Target, an SH3 domain-containing protein from Pseudomonas: MTRIVCGLFALLGWPWPAFAEDCAALDARAKAANWHNPWIGEVAGQDRAHFHSAPSAACRIHGKFIIPGDRVSIYSEYDGWSQIMYLAGDEEDAGVWVRSERLRVISRPDEGPRL

Starting design, a 63-residue minibinder: DPPPAALREEIAARARLPPDARERLRRKLRRIYRRLERDARENGMSQSTRNMMDNTEYMLAVL

The predicted pose of the binder on its target:
Amino acid sequence: MTRIVCGLFALLGWPWPAFAEDCAALDARAKAANWHNPWIGEVAGQDRAHFHSAPSAACRIHGKFIIPGDRVSIYSEYDGWSQIMYLAGDEEDAGVWVRSERLRVISRPDEGPRL
Amino acid sequence: DPPPAALREEIAARARLPPDARERLRRKLRRIYRRLERDARENGMSQSTRNMMDNTEYMLAVL
């Protein structure tokens, strides 16, 4: 009946969640993995969509977000995250990540990677 | 060169900005370009970074 036994396994047998993945290293790996010609997306849902410095919840950028109806260009995908450029308003950014489920792709214009 | 298709709508919307707003946008684009360039120097060039830099540079040239 003792819950303490489960806690001991967490201390001894597990690599520990105290490791934070280096957001810069994750960003560098992720953006190379599945790039595409830019798509146009629109923020969906009912709440703020927060910018992240890498495709991980642990890499949230404090105070930086977009709201439903905002439009972005989308440049790559990684593990349920989309890398964007946002030029509207005063909160422009590029190379930041939002969860893909928060974006609705509204256009995939003609493309060709620039050589 | 024709504008990248993804930029056509953005360029059309920005072409009507007053001069002061257009200059503010150019300053933002220069900051973005320098940040992307630094990232590529420090962490290697990815194709997504190249695409973002190319589009930023195109907007700077036409705005």

The target site combined nonpolar surface at W35, Y75, M85, L87 and A94 with charged residues such as K31, E92 and D93. The binder met it mainly through helices 2 and 3. Every structure and outcome here was computed, and none was measured.

## Variant 1: helices 1 and 2

A5→L, K28→D and I32→E replaced one residue resting on target P109 and two against target E92. Here the substitutions sharply lowered predicted binding, and no reliable pose emerged. Two new carboxylates near an acidic target loop may have been repelled, though neither was tested alone.

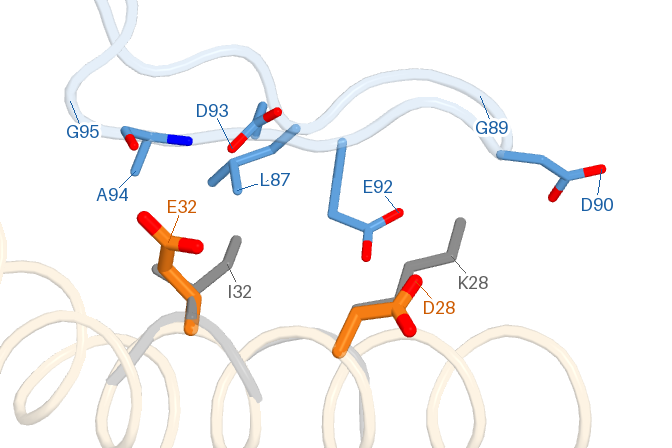
K28→D and I32→E laid onto the earlier pose near target E92 and D93, with old side chains gray, new ones orange and target residues blue. Each close-up shows one of several predicted models, with close polar atoms joined by dashes; the text goes by what most predictions agree on, which may be fewer bonds.

## Variant 2: position 34

R34→K changed a helix 2 residue with no lasting target contact. With this substitution, the binder was predicted to bind about as before. Lysine kept the charge and also stayed off the interface, so the starting sequence remained the working design.

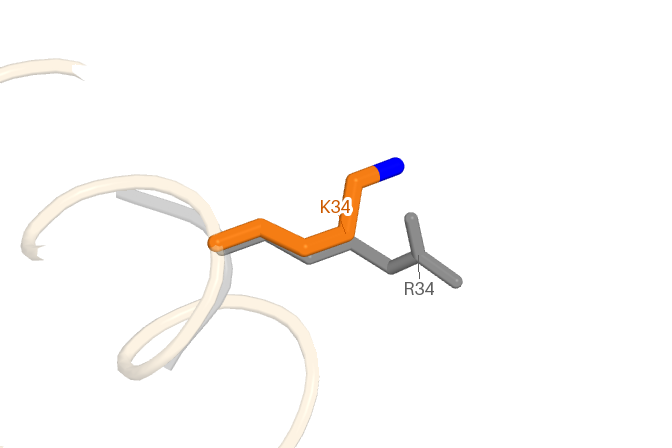
R34→K, with no target residue close enough to draw.

## Variant 3: all three helices

A5→P and A6→P, near target P109, accompanied R35→K and M52→E. Binder R35 had paired with target D93, while M52 lay against target Y75, M85, A94 and G95. Carrying these, the binder formed a far weaker predicted interaction than the working design, with no dependable pose. Burying a charge at 52 was a plausible cause, but the prolines could also have disturbed helix 1.

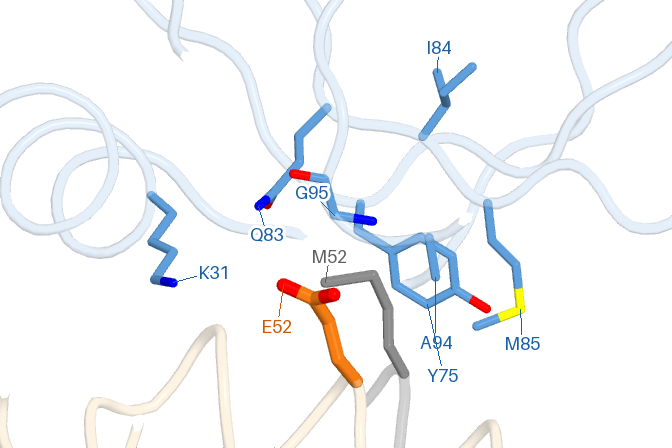
M52→E laid onto the earlier pose among target Y75, M85 and A94.

## Variant 4: position 46

S46→D altered a loop residue lying against target K31. Following this change, the binder was expected to bind about as strongly as before, and serine stayed. Aspartate added a salt bridge to that lysine, but binder S48 lost its hydrogen bond to the lysine's backbone, perhaps offsetting the gain.

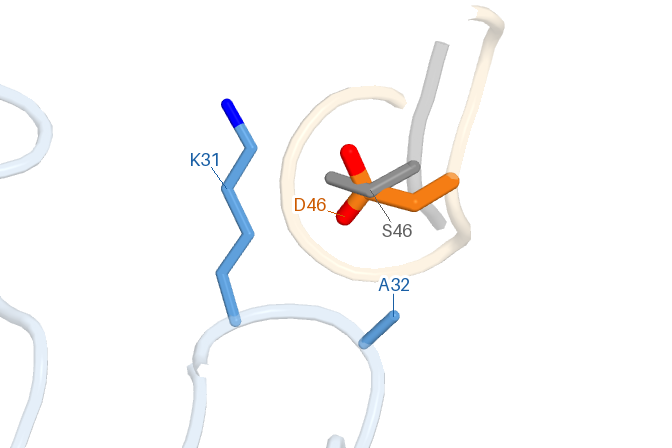
S46→D beside target K31 and A32.

## Variant 5: position 49

T49→I enlarged a helix 3 residue that grazed target K31. Introducing it left predicted affinity about level, and it was not kept. Isoleucine settled against the lysine, whose flexible side chain probably offered little reward for extra packing.

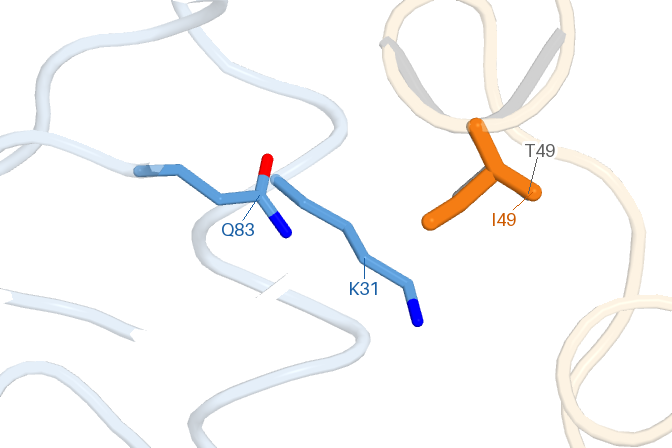
T49→I near target K31 and Q83.

## Variant 6: position 51

N51→T replaced a helix 3 residue resting on target Y75. According to the structural model, binding was essentially unaffected, so asparagine stayed. Threonine kept that contact, touched target P38 and hydrogen-bonded to target W35, suggesting that either small neutral side chain could serve.

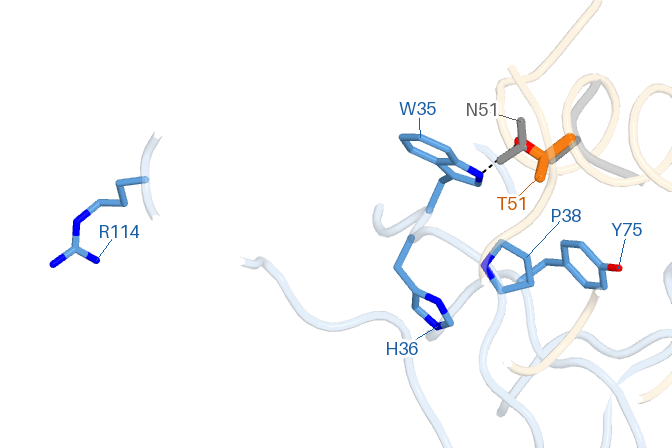
N51→T among target W35, P38 and Y75.

## Variant 7: helices 1 and 3

A6→P, S48→F, M52→E and T56→I came together. Binder A6 and T56 had only brushed the target, but S48 hydrogen-bonded to target Q83 and the K31 backbone, and binder M52 covered the nonpolar patch. Here predicted binding fell steeply, leaving no trustworthy pose. A bulky ring in a small polar site and a buried charge were both plausible causes.

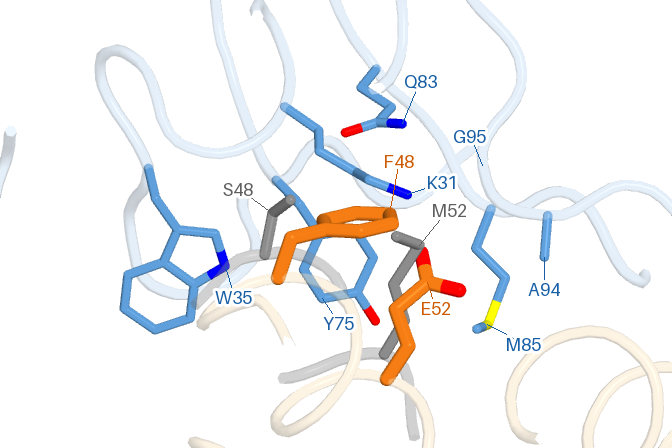
S48→F and M52→E near target Y75, Q83 and M85.

## Variant 8: helices 2 and 3

R31→L, R35→K, S48→E and M52→Q changed, respectively, a free arginine and the partners of target D93, Q83 and M85. Once they were made, the binder was predicted to bind far more loosely and could not be placed reliably. Even a neutral polar residue may suit position 52 poorly, although glutamate at 48 could equally have been responsible.

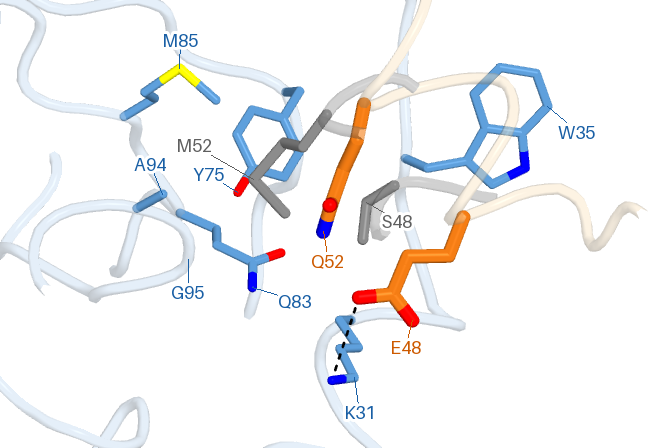
M52→Q and S48→E near target K31, Q83 and M85.

## Variant 9: four polar substitutions

A6→T and E10→Q altered glancing contacts, D39→N replaced the salt-bridge partner of target K31, and N51→D changed a neighbor of target Y75. Carrying these, the binder formed a much weaker modelled interaction than the working design. Its pose shifted, with N39 only skimming target A32 and D51 skimming target P113 and R114. The lost bridge or the new charge beside an aromatic ring may have dislodged it.

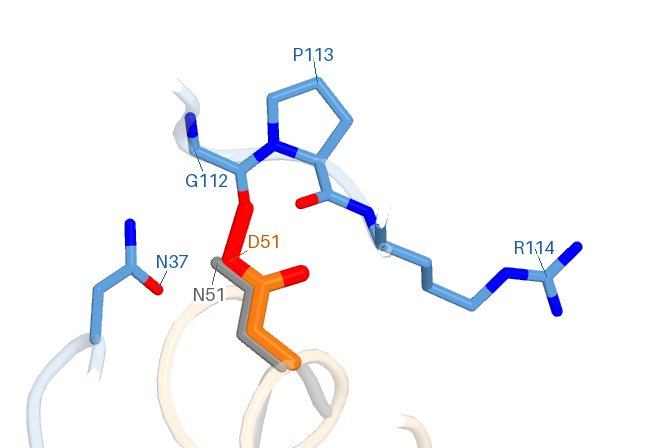
N51→D near target P113 and R114, with the old binder laid onto the new pose.

## Variant 10: position 14

R14→M removed a hydrogen bond from helix 1 to the backbone of target L87. Following this substitution, the binder was predicted to bind more strongly, and it became the working design. Methionine only brushed that leucine, but binder L7 gained packing with target P38, binder E10 a salt bridge to target R71, and binder K28 a hydrogen bond to the target L87 backbone. Removing the arginine perhaps let these residues settle more favorably.

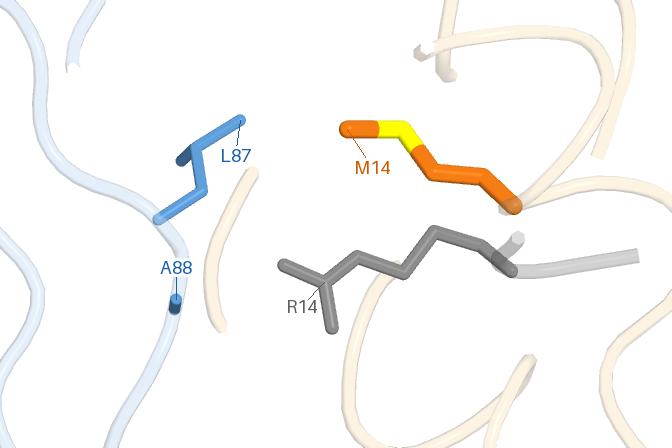
R14→M beside target L87 and A88.

## Variant 11: positions 35, 54 and 55

R35→M, D54→R and N55→D replaced the salt-bridge partner of target D93, an unengaged aspartate and a hydrogen-bond partner of target Y75. Introducing them raised predicted affinity, and all three were carried forward. Binder M35 lay against target A94, R54 reached target N37 with a hydrogen bond, and D55 both bonded to and pressed against the tyrosine. A carboxylate accepts hydrogen bonds well from a tyrosine hydroxyl, but the credit could not be divided.

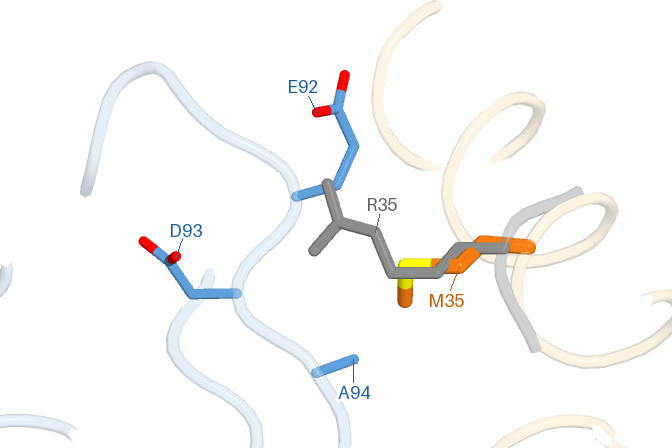
R35→M beside target E92, D93 and A94.

## Variant 12: positions 29, 51 and 54

L29→M changed a contact with target L87, while N51→I and R54→L removed hydrogen bonds to target H36 and N37. According to the model, binding was about unchanged, and the variant was set aside. Binder M29 preserved its contact, I51 met target W35 and Y75, and L54 met target R114. Packing apparently compensated for the lost bonds.

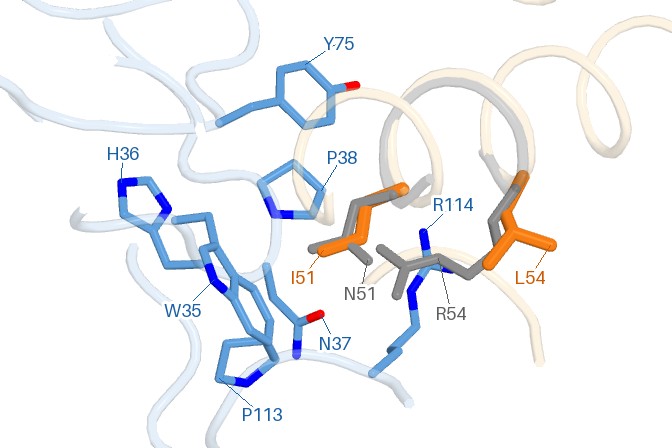
N51→I and R54→L near target W35, Y75 and R114.

## Variant 13: position 2

P2→M altered the binder's N-terminal loop at a residue without a stable target contact. Here predicted binding held steady, and proline stayed. Methionine found no partner either, which probably explained the indifference.

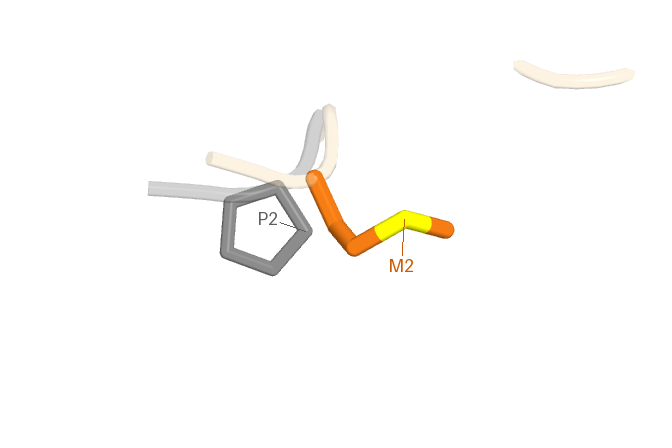
P2→M, with no target residue in range.

## Variant 14: position 57

E57→R reversed a helix 3 charge outside the interface. Once it was in place, the binder was expected to bind much as before, and the working design stood. Arginine likewise made no persistent contact, so the charge here seemed to matter little.

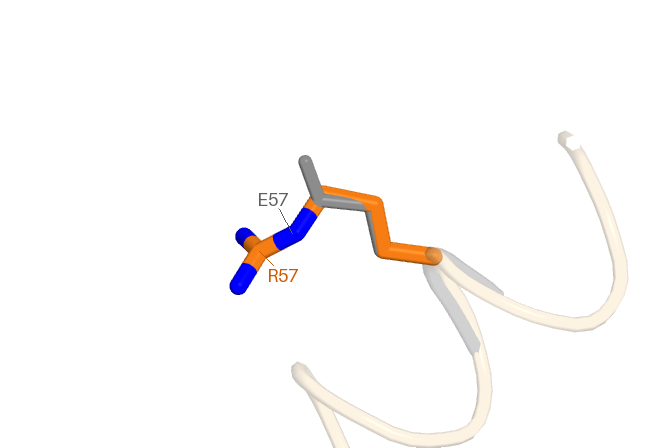
E57→R, with no target residue nearby.

## Variant 15: position 21

A21→E added a charge at a helix 2 position clear of the target. Carrying it, the binder formed a predicted interaction that roughly matched the working design's, and alanine stayed. Glutamate engaged nothing on the target and presumably faced solvent.

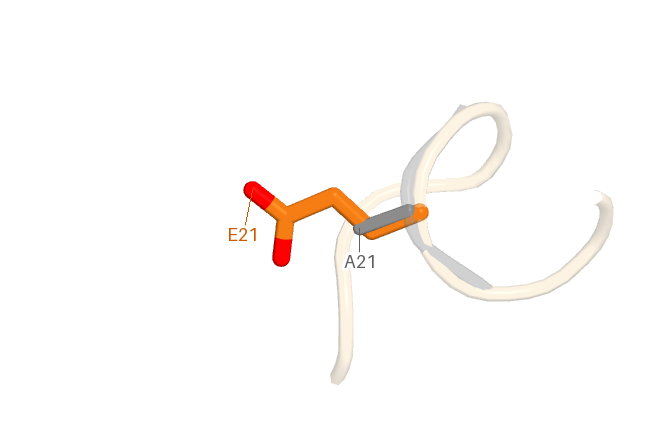
A21→E, too far from the target for its residues to appear.

## Variant 16: positions 5, 7, 35 and 54

A5→Q and L7→K changed residues near target P109 and P38, while M35→R and R54→D reverted the partners of target A94 and N37. Following these changes, the binder was predicted to bind more weakly, and none was kept. Binder K7 hydrogen-bonded to target S73 and R35 regained its bridge to target D93, but binder Q5 and D54 had no steady partner. Undoing part of variant 11 plausibly contributed, though helix 1 could have shared the blame.

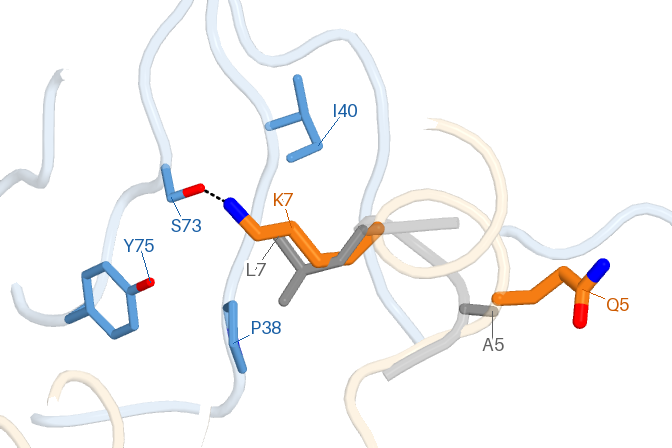
L7→K and A5→Q with target P38, I40 and S73.

## Variant 17: positions 2, 9, 46 and 57

P2→M, E9→A, S46→D and E57→R were combined, and of the old residues only S46 had a steady partner, target K31. Introducing the four raised predicted affinity, giving a new working design. Binder D46 formed a salt bridge to that lysine, while the other three stayed unengaged. Binder P4 gained contacts with target N37 and P109, and L7 with target I40. Three of the substitutions had been neutral alone in earlier designs and E9→A was never isolated, so the contacts did not fully explain the gain.

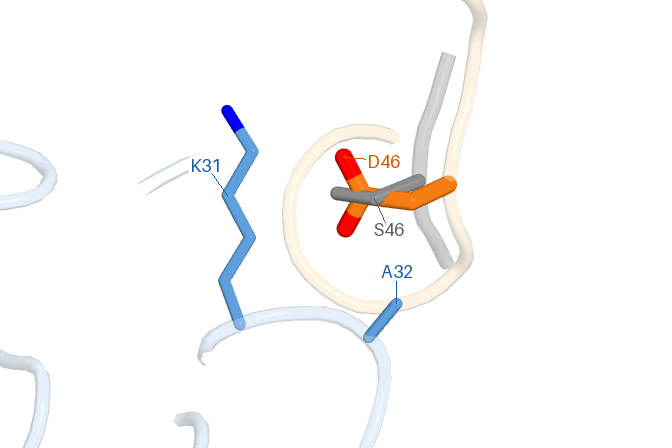
S46→D next to target K31 and A32.

## Variant 18: positions 43, 48, 52 and 56

N43→Y, S48→F, M52→R and T56→L enlarged residues that had met target A28, Q83, the nonpolar patch and, lightly, target M85. According to the structural model, they greatly decreased binding, and no credible pose remained. Crowding at 48 and charge at 52 were again likely causes, but could not be separated.

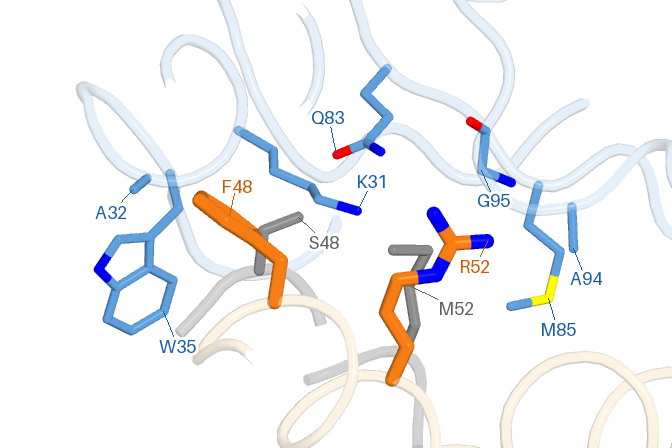
S48→F and M52→R near target K31, Q83 and M85.

## Variant 19: position 55

D55→F replaced the helix 3 hydrogen-bond partner of target Y75. Here the substitution lowered predicted binding, and aspartate stayed. Phenylalanine leaned on target M85 instead, while binder R54 lost its bond to target N37 and binder M59 its contact with target L87. The ring apparently cost a useful polar anchor and displaced its neighbors.

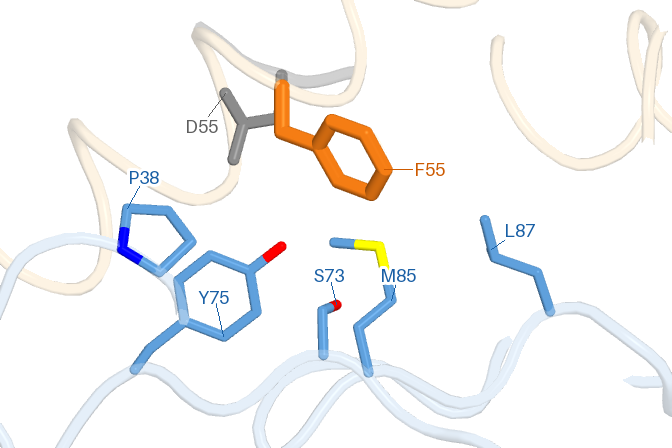
D55→F among target Y75, M85 and L87.

## What the target wants

The best design came from variant 17 and carried P2→M, E9→A, R14→M, R35→M, S46→D, D54→R, N55→D and E57→R. Its predicted binding was far better than the start's, with a confidently modelled interface.

Final design: DMPPAALRAEIAAMARLPPDARERLRRKLRRIYRMLERDARENGMDQSTRNMMRDTRYMLAVL

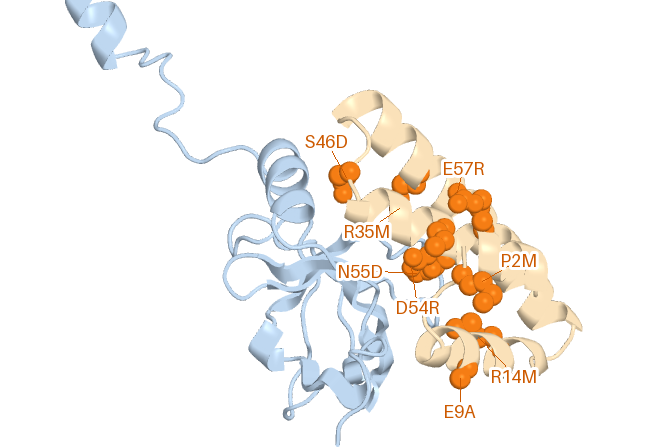
The final complex, with the target pale blue, the binder pale orange and side chains that differ from the start as orange spheres.

The predictions favored a helix 3 with methionine at 52 against target Y75, M85, A94 and G95, a small polar residue at 48 for target Q83, and a hydrogen-bonding residue at 55 for target Y75. Position 51 tolerated several neutral side chains. Around this center, the favored design placed methionines at 14 and 59 on target L87 and at 35 on target A94. Its aspartates at 39 and 46 paired with target K31, its E10 with target R71, its R31 with target E92, and its R54 with target N37.

The predictions disfavored phenylalanine at 55. They also argued against polar or charged residues at 52, bulky or acidic ones at 48, and acids at 28 and 32 facing the target's acidic loop, although these were seen only in combination. Single substitutions away from the interface changed predicted binding little.